# Tuning an antibody Fv against a Priestia koreensis N-acetyltransferase domain-containing protein

The starting design was an antibody Fv set against an N-acetyltransferase domain-containing protein from Priestia koreensis. Every structure and binding effect here was computed, not observed. Numbering is sequential along the heavy chain (HC), light chain (LC) and target.

Target: MKKDKSDEQWIEQVLEEYWGGTTMVTRGVSHHLLQYPAWIAKKGDQPSGVLIYRMEQNECEILLLQSFDKYKGVGTQLLSTFLQSVQHEAERIWLITSNDNLDALRFYQKRHFSLTHVNVGAITRARETKSSIPLTGYYGIPIKDELQLTYDKQ

Starting Fv: VH: QVQLQESGPGLVKPSQTLSLTCTVSGGYSFFSGLYWSWIRQPPGKGLEWIGVILNEDYTNYSPSLKSRVSISWDTSKNQFSLKLSSVTPADTAVYYCARANRHNYRNLFDYWGQGTMVTVSS VL: QSALTQPPSVSGTPGQSVTISCAGANNDVGGFNYVSWYQQLPGTAPKLMIYKVSTRPSGIPDRFSGSKSGNTASLTISGLQAEDEADYYCASYNIDGQWVFGTGTKLTVL

This is the structural model for those sequences.
């Protein structure tokens, strides 16, 4: 379900705890995540997941997907519900992930997303001005590239 | 709310295998930007990183312990475990489990268990 | 790789500022750019105070600050309070995907 005012404190806590703050950069653009719409998954009255996205003209970007109950498919359910709600408004739905995030690559490609663009070396170049970006990422993979995954509409 | 809790025997004899389990509540994410770590602290001494597990396909261990250590994950129980073989009294320490968070390149330990004392003695 | 070097102890009086250093080798591009600091009160688990050299998690007082110069990171505690008496550890994340802790510093509030 879409977020309301009572959800915002929980979302802020998730962003601070898991994502290091309420700001995210994709493709060189800074996003203040609390200002964007979101879908909230709840188990009873307790939130269990969040999907944050932005809509601009006919373009939709998934900025963040976080869930806390892997065994119940909360992430899959959030994504499915979101796609059903926006697929007729957006001509293109995409997300950006890093080349080391193999779990995201597997998750989205199994759910009708395709790798459509690779910005080779984008993160290597970003590190030149943002030295806090580590050299080594998930699975010991060098963090180098931005990957675009785009939803395959039916 | 993330909580981690260590469990296992407090006394282990030399040459045996030390085996500890960490039970995790509230902290699981299917986009695992999260590593799960064991860290130890000998009495009166500093913290020593033992290793991390991301999932069944990736572990990384301290070079000084690599030959004796394994870390494993049981997704059905939200638990991860430490095995340290051929222990000596030098392995006496408080053992902590901790969550290592890599999201947004933070590479930090944000949640810790309360620690469990393991003594290696005859 | 050896532990990061910290002074064994520092002291200060309430209201003063104290600085704890954390020195490492100059052979890891990411070595000190990913420095984090942990407070350990007696008999308790460590608590994250600072990450990415200078970033403060939500809920940590702004009198705790971090910085880096060359291969040395620093934790500064301004407006020192009695409850700040604890052991403090730095940690870094190296090119091999491994964490290295500092030797630890005991802070005494006089």

HC CDR-H3 lay across target E17 to G20 and reached P134. CDR-H1 pressed phenylalanines against target L65 and F107, CDR-H2 met Y139, and the LC touched the S131 to T136 stretch.

## The heavy-chain loops and their light-chain neighbors

The first mutant combined H to Y at HC 103, D to F at HC 110 and Y to F at LC 93. H103 had packed on target Y18 and W19, D110 had grazed E17, and Y93 had brushed T136 and G137. The predicted effect on binding was detrimental. No reliable pose emerged, leaving the cause open.

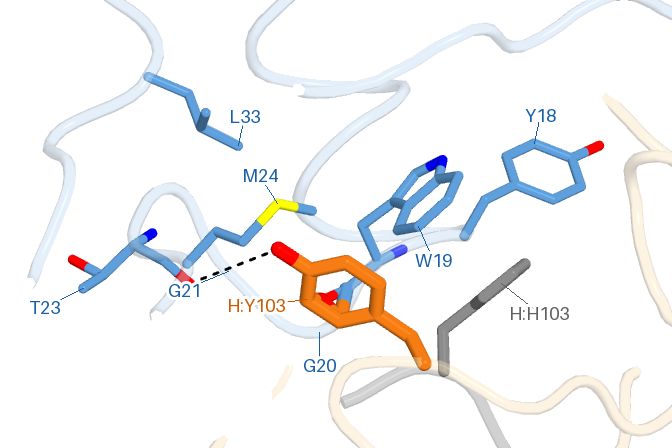
H to Y at HC 103 near target Y18 and W19, with the old side chain gray, the new one orange and target residues blue. Here and below, any dashes link polar atoms that lie close in one sampled model; the description keeps to bonds found in a majority of the models.

Next came F to N at HC 31 and R to K at HC 99. F31 had nestled against target L65, A104, F107 and Y108, while R99 salt-bridged E17 and bonded to Y18. Against the current lead, still the starting design, this mutant ranked lower for predicted binding. Its placement was uncertain; losing a hydrophobic ring or arginine's branched hydrogen bonding could have contributed.

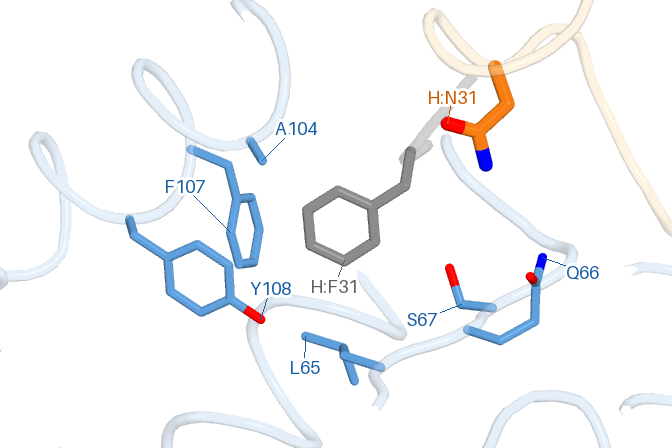
F to N at HC 31, overlaid on the earlier pose near target L65 and F107.

Y to V at HC 28 was paired with N to H at LC 33. The tyrosine had leaned on target K70, and the asparagine had bonded to the S131 backbone. The computed outcome was a loss. Without a dependable pose, neither swap could be singled out.

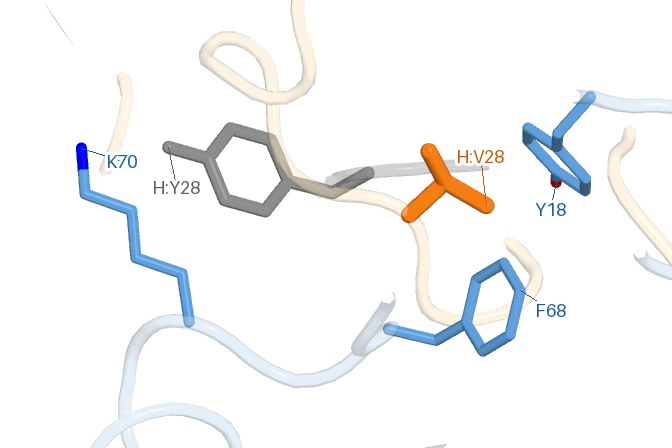
Y to V at HC 28, overlaid on the earlier pose near target Y18, F68 and K70.

Another mutant took Y to F at HC 28, again beside target K70, and N to S at HC 55, which had hydrogen-bonded to Y139. The modelled effect was unfavorable, and the docking was unresolved. Serine may have been too short to reach Y139.

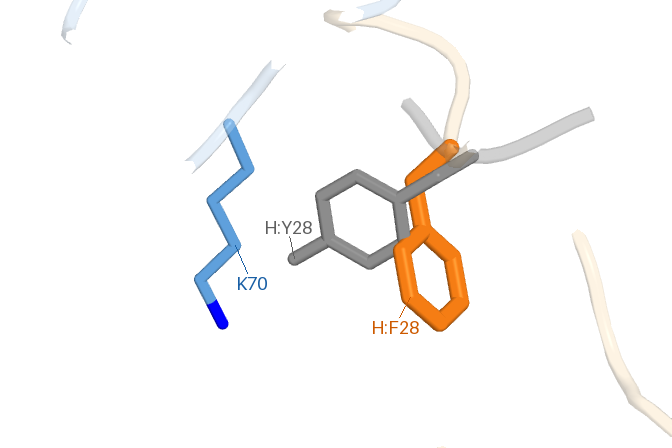
Y to F at HC 28, overlaid on the earlier pose beside target K70.

Then came L to S at HC 54, N to G at HC 55 and N to D at HC 107. The first two had held target Y139, and the third had skimmed P134. This mutant ranked below the current lead in predicted binding. It had no trustworthy pose, perhaps because little side chain remained to hold Y139.

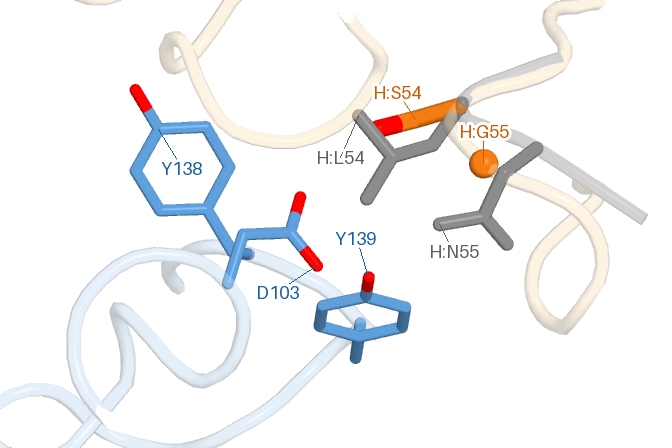
L to S at HC 54 and N to G at HC 55, overlaid on the earlier pose near target Y138 and Y139.

## CDR-H1 and the contacts along target S132 to Y139

F to S at HC 30 came with Y to N at LC 34. F30 had packed on target L65, S67, G75 and F107; Y34 had covered S132 to P134 and bonded to the I133 backbone. The predicted outcome was a large gain, making this the current lead. S30 made no lasting contact, and N34 bonded to the S132 backbone. HC Y28 left target K70, and HC F31 left L65 and Y108. Shedding bulk may have let the Fv settle differently, though neither swap was tested alone.

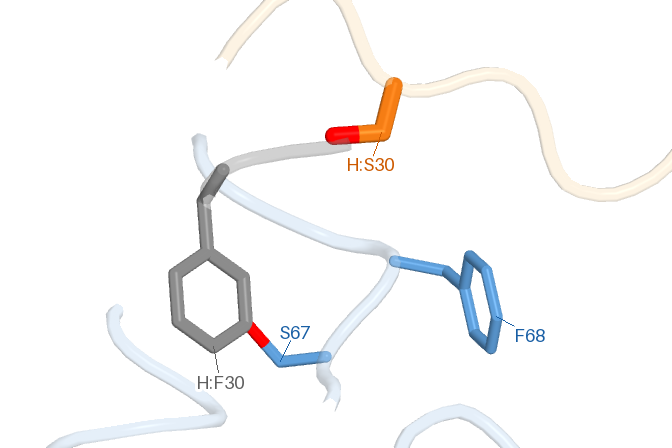
F to S at HC 30 near target S67 and F68, with the old binder overlaid on the new pose.

The next swaps were S to G at HC 29, which had brushed target F68, and L to G at HC 54, which had packed on Y138 and Y139. The computed effect was strongly detrimental, with no convincing pose. Glycine probably removed useful packing and could have loosened both loops.

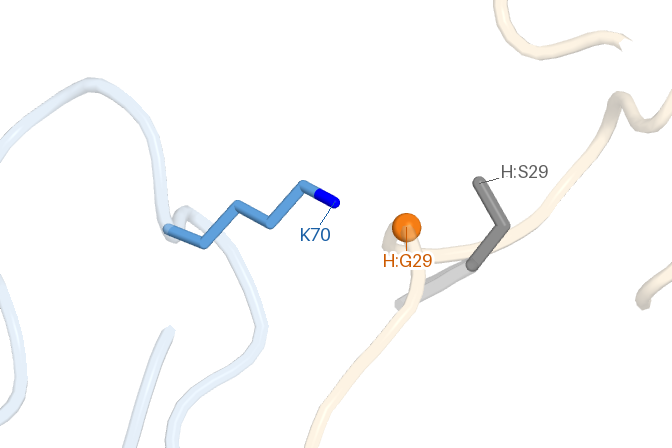
S to G at HC 29, overlaid on the earlier pose near target K70.

An LC mutant combined N to S at position 34, Y to E at 93 and I to T at 95. N34 had bonded to the target S132 backbone, Y93 had packed on P134 and T136, and I95 had bonded through its backbone to T136. It ranked higher for predicted binding and became the current lead.

S34 now sat on target P134, while E93 and T95 only grazed the target. HC Y35 gained backbone partners at target G137 and Y139, and HC R99 at E17, although HC R102 lost a salt bridge to D100 and other CDR-H3 contacts lapsed. A trimmer LC surface may have let the HC seat better.

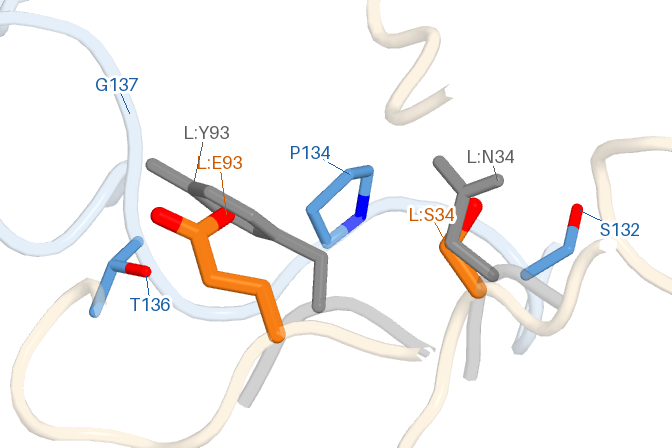
N to S at LC 34 and Y to E at LC 93 near target S132, P134 and T136.

S to T at HC 32, which had lacked a stable contact, accompanied L to N at HC 54, on target Y138 and Y139. The modelled outcome was a loss. T32 reached target D103, but N54 scarcely met Y139, and HC N55 lost its bond there. Leucine's nonpolar surface seemed the better match for those rings.

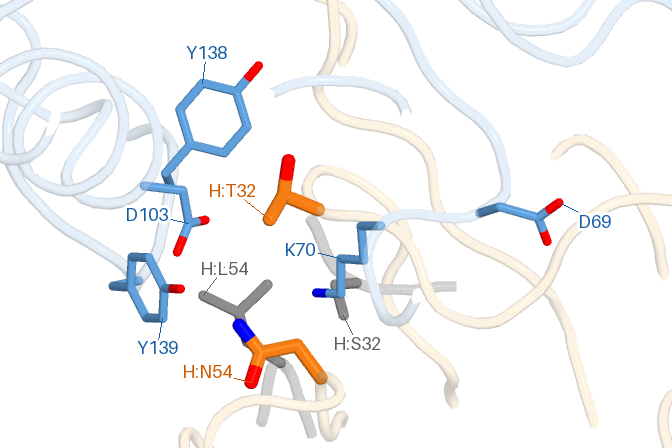
S to T at HC 32 and L to N at HC 54 near target D103, Y138 and Y139.

## CDR-H3, CDR-L2 and the target's Y18 to G20 turn

One mutant carried R to N at HC 102, D to R at HC 110 and K to H at LC 52. R102 had bonded to the target T136 backbone and packed on G137 and Y138; D110 had grazed E17, and K52 had grazed S132. The predicted effect was severely detrimental. N102 turned up at target W19 and G20, R110 held nothing consistently, and H52 packed on S132. HC Y35 also left Y138, suggesting that the grip on that segment had slipped.

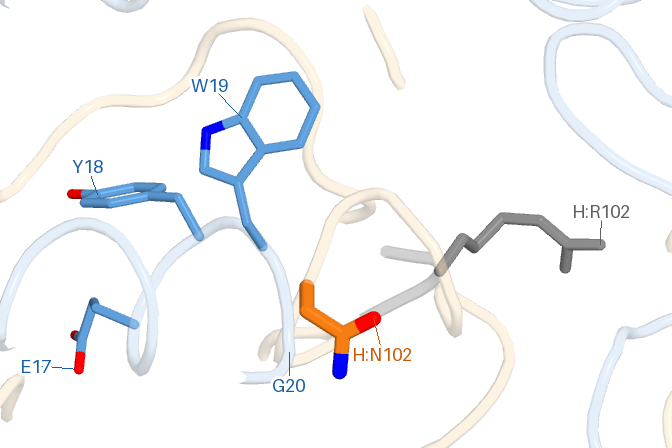
R to N at HC 102 near target E17 to G20, with the old binder overlaid on the new pose.

Three HC swaps followed: S to A at 32, N to T at 101 and R to M at 106. S32 had lacked a steady partner, N101 had brushed target E17 and Y18, and R106 had bonded to the Y18 backbone while covering W19 and G20. The mutant ranked about level with the current lead in computed binding and was not kept. A32 and T101 contributed little contact. M106 retained the packing, hinting that shape mattered more than charge there.

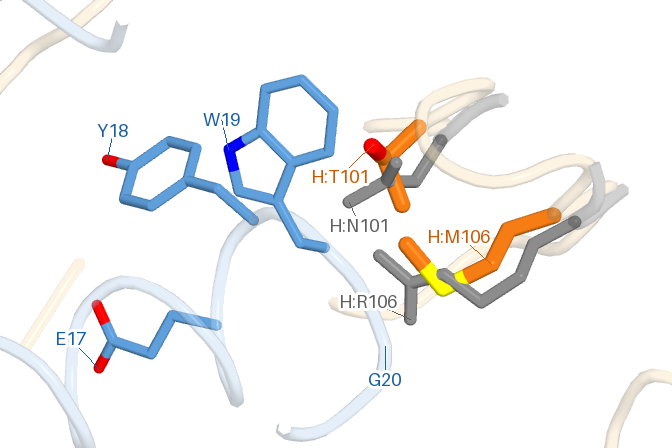
R to M at HC 106 and N to T at HC 101 near target E17 to G20.

Y to Q at LC 51, a framework position bonded to the target G20 backbone, joined K to Q at LC 52, which had skimmed S132. The predicted outcome was a gain, and this became the current lead. Both glutamines kept the same contacts, so those offered no explanation.

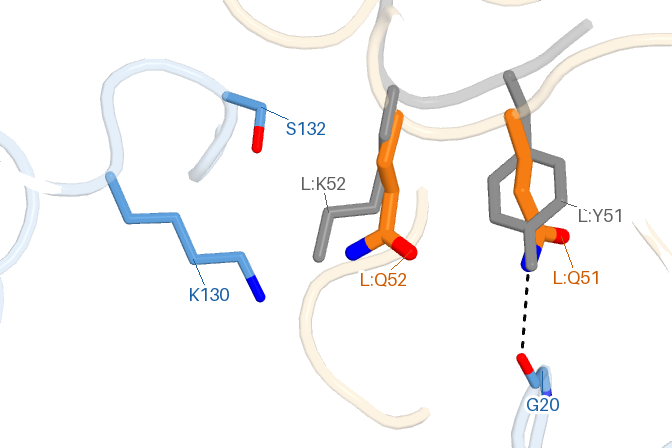
Y to Q at LC 51 and K to Q at LC 52 near target G20, K130 and S132.

S to A at HC 29 came with H to R at HC 103. S29 had lightly touched target Y18, F68 and D69; H103 had packed on Y18 and W19 and bonded to Y138. The modelled effect was roughly neutral, so the lead stood. A29 still brushed Y18 and F68. R103 kept W19 and bonded to Q66, possibly offsetting its lost contacts.

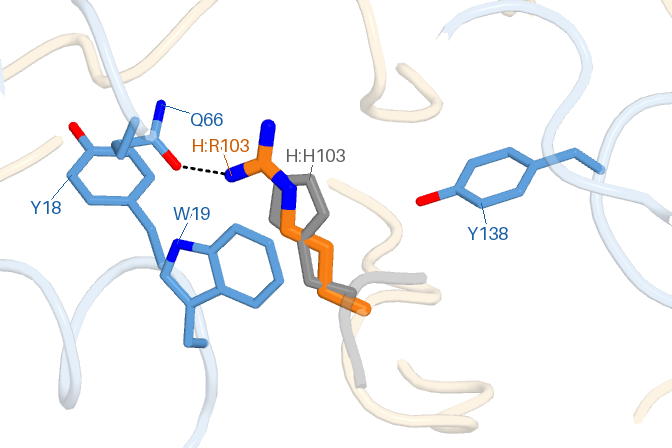
H to R at HC 103 among target Y18, W19, Q66 and Y138.

Another HC mutant had S to Y at 30, N to L at 101 and R to S at 102. S30 had rested on target F68, N101 had bonded to the Y18 backbone, and R102 had spanned T136 to Y138. It ranked below the current lead for predicted binding. Y30 merely grazed D69, L101 packed on Y18 without the bond, and S102 hardly reached Y138. Arginine's reach may again have been missed.

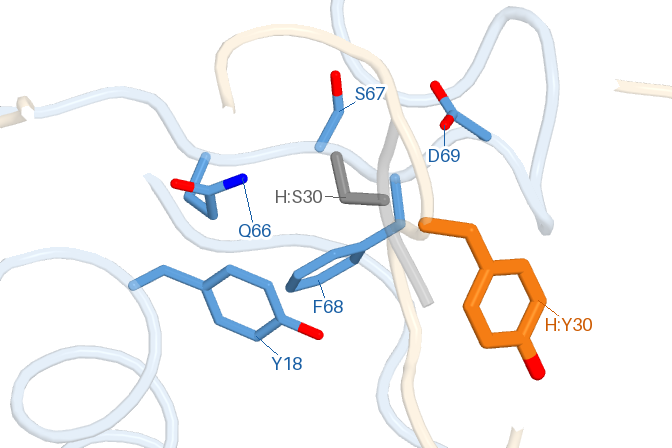
S to Y at HC 30 near target Y18, F68 and D69.

H to R at HC 103 was also paired with Q back to Y at LC 51. H103 had contacted target Y18, W19 and Y138, and Q51 had bonded to the G20 backbone. The computed outcome was a wash, and the lead stayed. R103 kept only W19, while Y51 preserved the G20 bond, suggesting that either hydrogen-bond donor could serve.

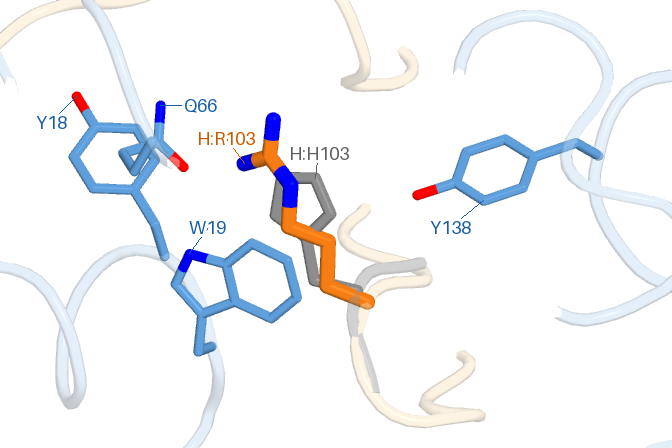
H to R at HC 103 near target W19, Q66 and Y138.

## The whole interface

The best design carried F to S at HC 30 and, on the LC, Y to S at 34, Y to Q at 51, K to Q at 52, Y to E at 93 and I to T at 95. Its predicted binding was far better than the start's, with a confidently modelled interface.

Final Fv: VH: QVQLQESGPGLVKPSQTLSLTCTVSGGYSSFSGLYWSWIRQPPGKGLEWIGVILNEDYTNYSPSLKSRVSISWDTSKNQFSLKLSSVTPADTAVYYCARANRHNYRNLFDYWGQGTMVTVSS VL: QSALTQPPSVSGTPGQSVTISCAGANNDVGGFNSVSWYQQLPGTAPKLMIQQVSTRPSGIPDRFSGSKSGNTASLTISGLQAEDEADYYCASENTDGQWVFGTGTKLTVL

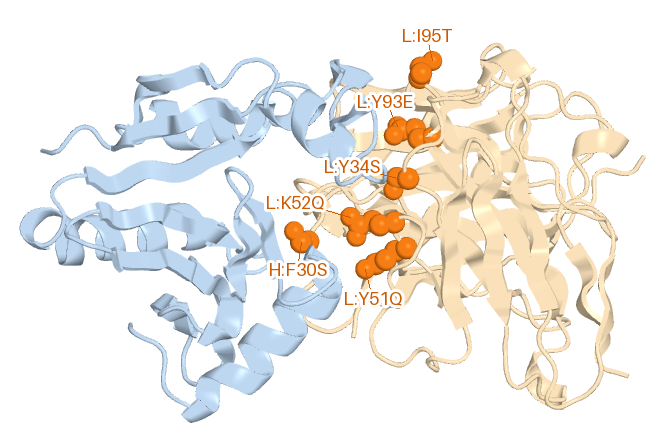
The final complex, with the target pale blue, the binder pale orange and changed side chains as orange spheres.

The predictions favored holding two target patches. At T136 to Y139, that meant aromatic HC Y35 and Y58, hydrophobic L54, hydrogen-bonding N55 and long R102. At E17 to G20, it meant backbone hydrogen bonds from HC R99, N101 and R106 and LC Q51, with HC H103 packing alongside. HC Y105 added a ring against target I123, I133 and I143.

Small polar residues were favored at HC 30 and LC 34, while arginine at HC 103 and methionine at HC 106 appeared tolerable. Since the swaps always came in groups, individual credit remained uncertain, but the predictions argued against shortening HC 102, stripping hydrophobic bulk from HC 54, weakening the HC 55 bond or putting an aromatic ring back at HC 30.